# Substitutions in a minibinder against a DUF600 protein

The target was a DUF600 domain-containing protein from Burkholderiaceae.

Target sequence: MEFRRTLSSSGTTLAGNLIESREHMNQEIIPGADDIYPQLGQLIFDAIPEEFSIAWVRVEMIDDVSSCGMFYKKSSGRFQYLNVGLDDIEGKFAELRELFKKAGREPWTGATFRLSEDGEFSVDLTYDDISDFGRASERREVWIAKYLGENPAIDWR

Starting binder sequence: DEDEEDLEEEIEEMEEYLEKMRKYLDKNGEEFLDSDDEDFEELQFFISKFSQYANTFFMAKNSKSADVKEQGLKIIEEFMDDYPDYFSLVQ

Predicted structure:
């Protein structure tokens, strides 16, 4: 398995392996992404200044602009919003998006990275048109309901 | 271009103004937490909307497209017109 990810771009030397490698490249795996996700997890963990049970980073990217924000759930059950100190996290998402482009995949426009306190993570990618900046507030409200639930108690600081 | 320089100057002024508002809310936000429930809810609603519209402006101002930058300014200016009492606190 690890060999296949490492060799997907260079697996052109054998006919049987070539077919299998190209099928593998055209599916869910993006070469290099496996190195990005743990780095994102560590950056997110390091950015949170207190104990948390779950954190979510929400990113939107289009053309030459991006936005990045974080919510994390405190022991009180309240959520904390954090939108400063996220430059390294945003940069890692930009690296991830470039890997999608290099792999010939459509670049996503939205990403949600969920990190639990025990280090388990997941990533949701979206491809919606985010070019209508007048709808940004509505998009975040929909996102909040999906990930944080109905009527979450959020500290916006 | 004269129009382009005017746009960049307006963006810079708006950026500084929004940073003043952000700092004001950070400094004084705890005092509002001791208010009654109605005032606290209203403040949290404003802070939520401010964070969203400010983020939209900061996203748009970095575009190479003047049209995108102007859209960002329009959106934040319309938001400010909806909340003149809050924005007057930092003028």
């Amino acid at each position: 398995m690890e060999f296949r990810r490492t060799l997907s771009s260079s697996g052109t030397t054998l006919a049987g392996n070539l077919i299998e490698s190209r099928e593998h490249m055209n599916q869910e795996i993006i070469p290099g992404a496996d190195d990005i996700y743990p780095q994102l997890g560590q950056l997110i963990f390091d950015a949170i200044p207190e104990e948390f049970s779950i954190a979510w980073v929400r990113v939107e990217m289009i053309d030459d602009v991006s936005s990045c924000g974080m919510f994390y759930k405190k022991s009180s059950g309240r959520f904390q919003y954090l939108n400063v100190g996220l430059d390294d996290i945003e940069g890692k998402f930009a690296e991830l998006r470039e890997l999608f482009k290099k792999a010939g995949r459509e670049p996503w426009t939205g990403a949600t990275f969920r990190l639990s306190e025990d280090g388990e993570f997941s990533v949701d990618l979206t491809y919606d048109d985010i070019s209508d900046f007048g709808r940004a507030s509505e998009r975040r409200e929909v996102w909040i309901a999906k990930y944080l639930g109905e009527n979450p108690a959020i500290d916006w600081r | 271009d004269e129009d382009e320089e005017d746009l960049e100057e307006e963006i810079e002024e708006m950026e500084e103004y929004l940073e003043k508002m952000r700092k004001y809310l950070d400094k004084n936000g705890e005092e509002f937490l001791d208010s009654d429930d109605e005032d606290f809810e209203e403040l949290q609603f404003f802070i939520s909307k401010f964070s969203q519209y400010a983020n939209t402006f900061f996203m748009a101002k970095n575009s190479k497209s003047a049209d995108v930058k102007e859209q960002g300014l329009k959106i934040i200016e319309e938001f400010m017109d909806d909340y003149p009492d809050y924005f007057s606190l930092v003028q």

All structures and effects on binding described here were predicted by computer, not measured.

## Round 1: N62V and I75W

Together, N62V and I75W were predicted to be very harmful. The binder's N62, on helix 2, had only grazed target D64 and V65, while I75, on helix 3, had packed against target F133 and G134. The variant could not be placed reliably. Tryptophan may have been too bulky, but neither substitution was tested alone.

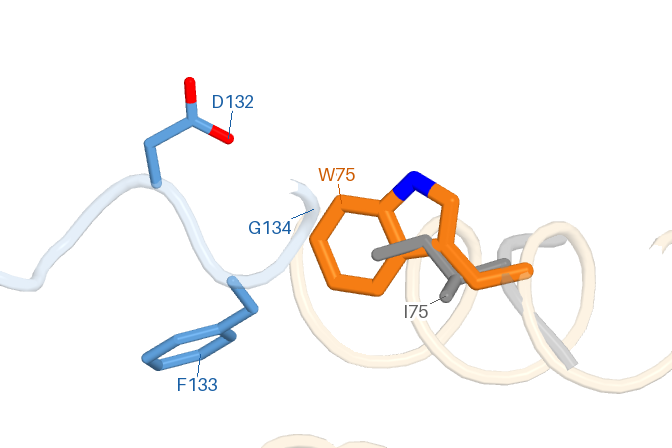
I75W near target D132, F133 and G134, with the old side chain gray, the new one orange and target residues blue. Each close-up shows one of several predicted models, with close polar atoms joined by dashes; a bond that most other predictions lack is treated as absent in the text.

## Round 2: Q52Y

With Q52Y, the modelled interface deteriorated sharply. The helix 2 glutamine had lain against target S137 and R140 and hydrogen-bonded to the arginine. Tyrosine left no dependable binding arrangement, suggesting too little room for a ring against this target helix.

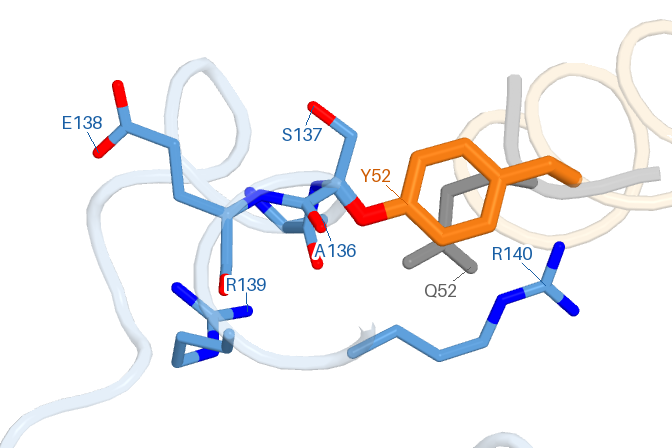
Q52Y beside target A136, S137 and R140.

## Round 3: V68L

V68L was expected to help and entered the parent sequence. Both residues packed from helix 3 onto target F133, but the longer leucine plausibly covered the aromatic ring better. Elsewhere, binder N55 gained a hydrogen bond to target N83.

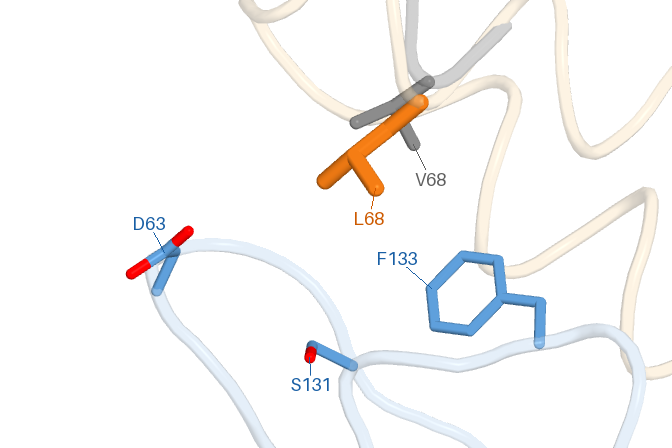
V68L with target D63, S131 and F133.

## Round 4: Q52H and M59R

The combination of Q52H and M59R came out far behind in the prediction, and its placement was uncertain. It removed both the glutamine contacting target A136, S137 and R140 and a helix 2 methionine resting on target V65, S66, S67 and F133. Either a ring at 52 or a charge against that partly hydrophobic patch could have been responsible.

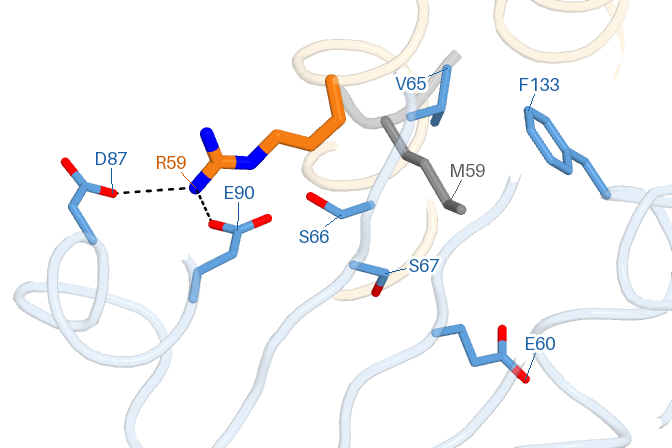
M59R among target E60, V65, S66, S67 and F133.

## Round 5: Y53K

Y53K was predicted to diminish binding. The helix 2 tyrosine had packed against target S137, which lysine hardly reached. Binder K49 also lost its hydrogen bond to S137 and its salt bridge to target E141, and binder Q71 left target F133. The ring may have helped seat this part of the helix.

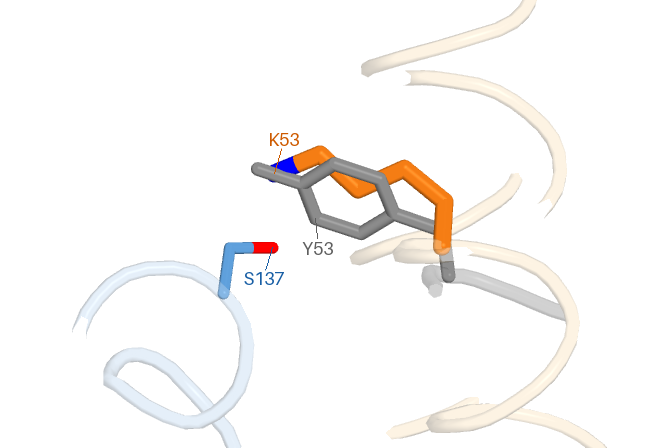
Y53K next to target S137.

## Round 6: Q52V

The modelled interface improved with Q52V, which joined V68L in the parent sequence. Valine kept the packing against target A136, S137 and R140 but gave up the hydrogen bond to R140, and binder M59 lost contact with target F133. A compact, nonpolar fit apparently mattered more here than the polar bond.

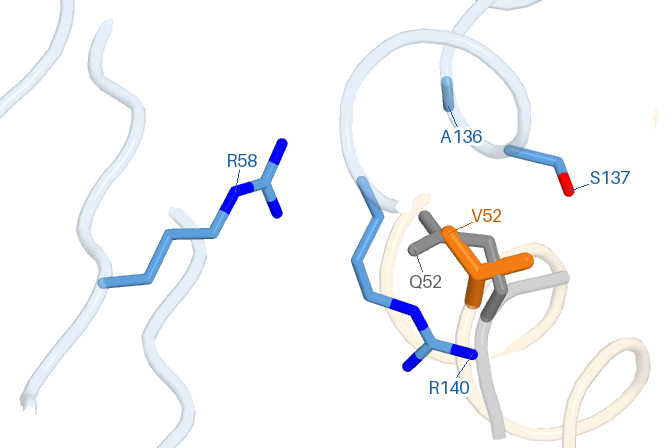
Q52V with target R58, A136, S137 and R140.

## Round 7: L89K

L89K was predicted to be harmless but offered no advantage, and was not kept. Neither leucine nor lysine at this helix 4 position made lasting contact with the target, which probably explained the indifference.

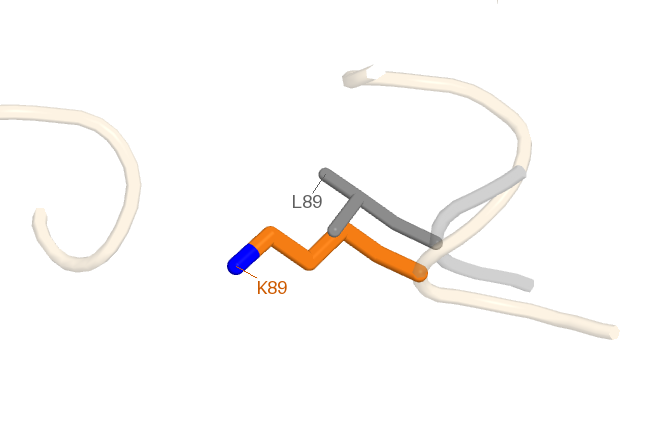
L89K, with no target residue near enough to be drawn.

## Round 8: G29Y and Y53K

Pairing G29Y with Y53K left predicted binding about level, so the parent sequence stood. On helix 1, tyrosine packed onto target R157, which glycine had only brushed. Binder E30 gained a salt bridge to R157, and binder Q44 packed against target W156 and hydrogen-bonded to its backbone. K53 again made little contact with target S137, and binder K49 lost its bond to that serine. Gains around position 29 may have offset the lysine's cost.

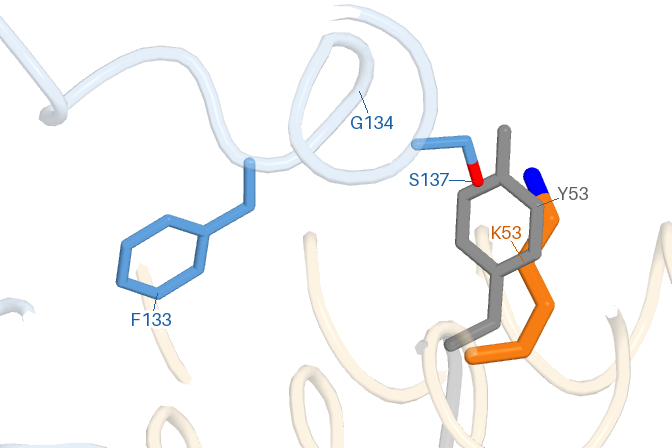
Y53K near target F133, G134 and S137.

## Round 9: Y53F

Y53F came out even in the prediction and was not carried forward. Phenylalanine lay against target S137 as tyrosine had, implying that the ring supplied the contact and the hydroxyl added little.

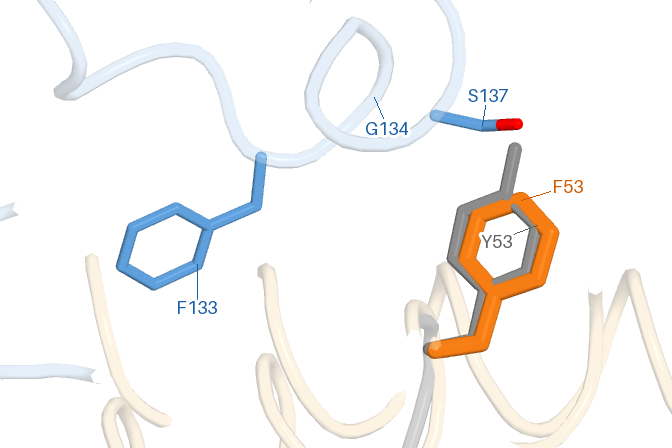
Y53F alongside target F133, G134 and S137.

## Round 10: V52M and M59Y

V52M with M59Y was expected to hurt badly. M52 kept valine's partners, while Y59 held target V65 and S66 but traded S67 for E90. Binder A60 and L68 picked up target V65. However, binder K49 and S51 lost their hydrogen bonds to target S137 and R140, respectively, and Y53 left S137. The added bulk, at either position or both, may have shifted helix 2.

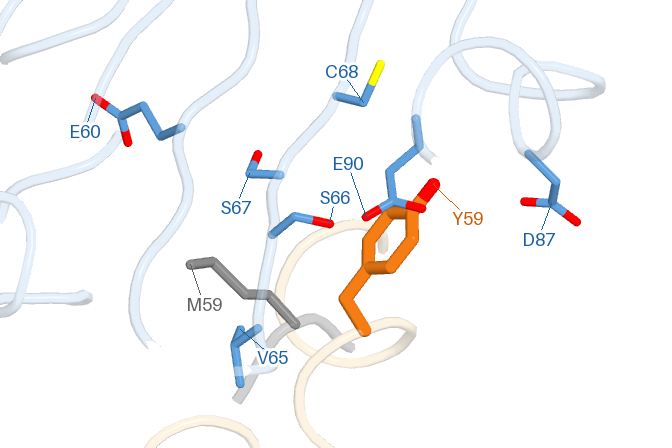
M59Y among target V65, S66, S67 and E90.

## Round 11: S63F

S63F was predicted to diminish binding severely. This binder loop serine had rested on target V65, and phenylalanine also reached target I62 and F133. Meanwhile, binder L68 lost target F133 and binder I75 lost target G134. The new ring seemed to gain its contacts by displacing helix 3.

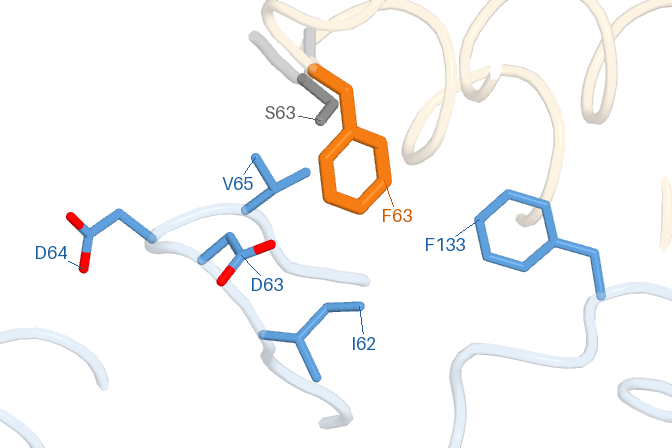
S63F with target I62, D64, V65 and F133.

## Round 12: K64L and L68K

With K64L and L68K, the design fell well behind in the prediction and had no trustworthy placement. The binder's loop residue K64 had scarcely met target D64, whereas L68 had packed on target F133. Replacing that hydrophobic contact with a charged residue was the likelier cause, though the two effects were not separated.

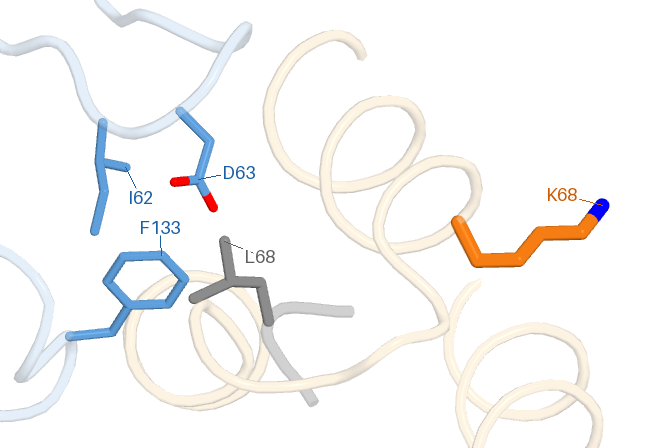
L68K near target I62, D63 and F133, with the variant superimposed on the earlier design's pose.

## Round 13: V52F

V52F was predicted to be strongly harmful. Valine had fitted against target A136, S137 and R140, but phenylalanine gave no convincing complex. Since tyrosine had behaved similarly, ring size looked more important than the hydroxyl.

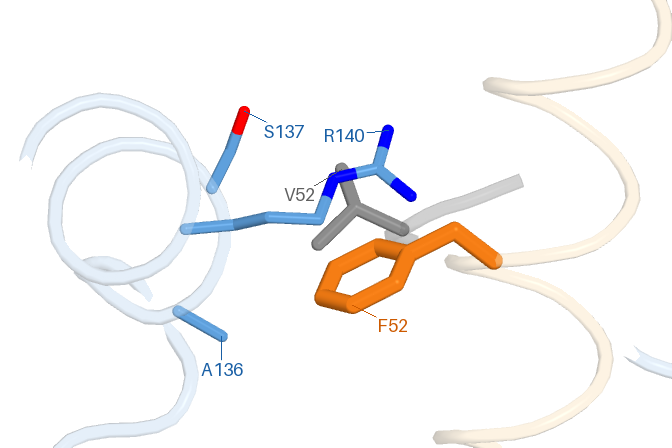
V52F beside target A136, S137 and R140.

## Round 14: G29Y and Q71N

G29Y and Q71N together were predicted to boost binding, and both entered the parent sequence. Y29 again packed on target R157, and binder Q44 again engaged target W156 through packing and a backbone hydrogen bond. On helix 3, the shorter N71 kept glutamine's contact with target F133, which binder M59 also regained. The recurring contacts suggested a role for Y29, but neither substitution could be credited alone.

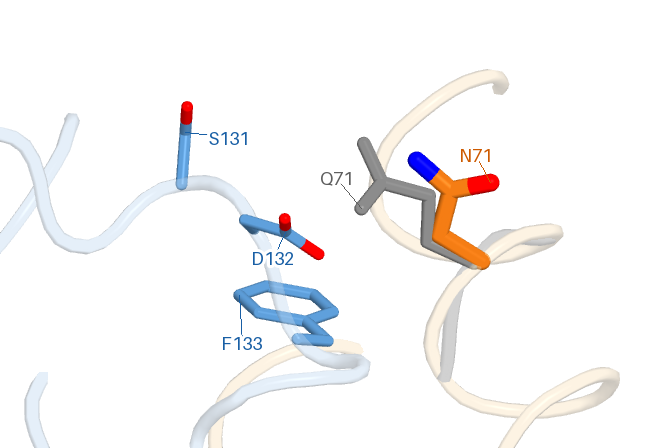
Q71N with target S131, D132 and F133.

## Round 15: N55E

The modelled interface deteriorated with N55E, which was dropped. The helix 2 asparagine had hydrogen-bonded to target Y81 and N83, and glutamate kept only Y81. Binder S63 and K64 gained hydrogen bonds to target D64, but binder Q44 lost its bond to the target W156 backbone. A short amide, able to both donate and accept hydrogen bonds, probably suited this site better than a longer carboxylate.

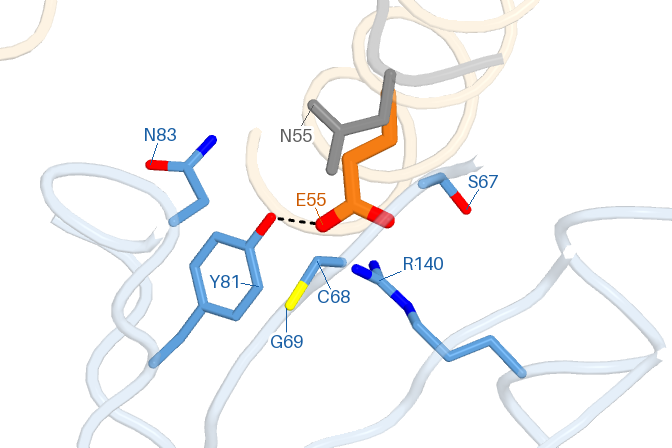
N55E near target Y81, N83 and R140.

## What the predictions favored

The best design came from round 14 and carried G29Y, Q52V, V68L and Q71N. It came out far ahead of the start in the prediction, with a confidently modelled interface.

Final binder sequence: DEDEEDLEEEIEEMEEYLEKMRKYLDKNYEEFLDSDDEDFEELQFFISKFSVYANTFFMAKNSKSADLKENGLKIIEEFMDDYPDYFSLVQ

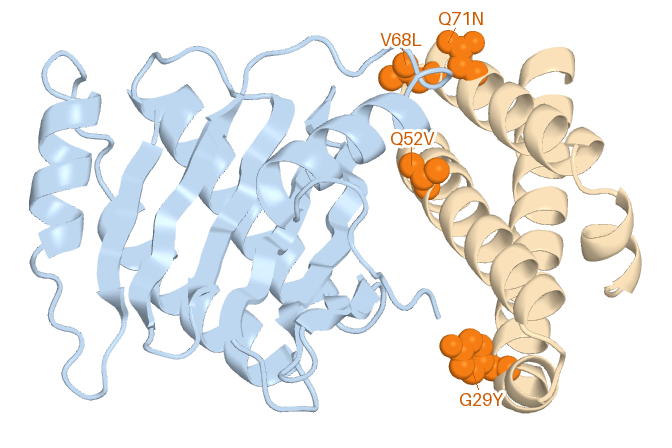
The final complex, with the target pale blue, the binder pale orange and side chains that differ from the start as orange spheres.

Helix 2 carried most of the interface. Against target A136, S137 and R140, the predictions favored a compact valine at binder position 52 and an aromatic ring at 53, supported by hydrogen bonds from K49, S48 and S51. At 55, they preferred asparagine, linking target Y81 and N83.

Target F133 was surrounded by binder T56, M59, A60, L68, N71 and I75, with leucine favored over valine at 68. Target W156 and R157 offered another anchor, met by binder Y29, Q44 and I47, plus a salt bridge from D26.

The predictions argued against rings at 52 or 63, lysine at 53 and glutamate at 55. Larger residues at 59 or 75 and charge at 59 or 68 were also suspect, though tested only in pairs. Overall, the modelled target favored close-fitting side chains that preserved their neighbors' contacts.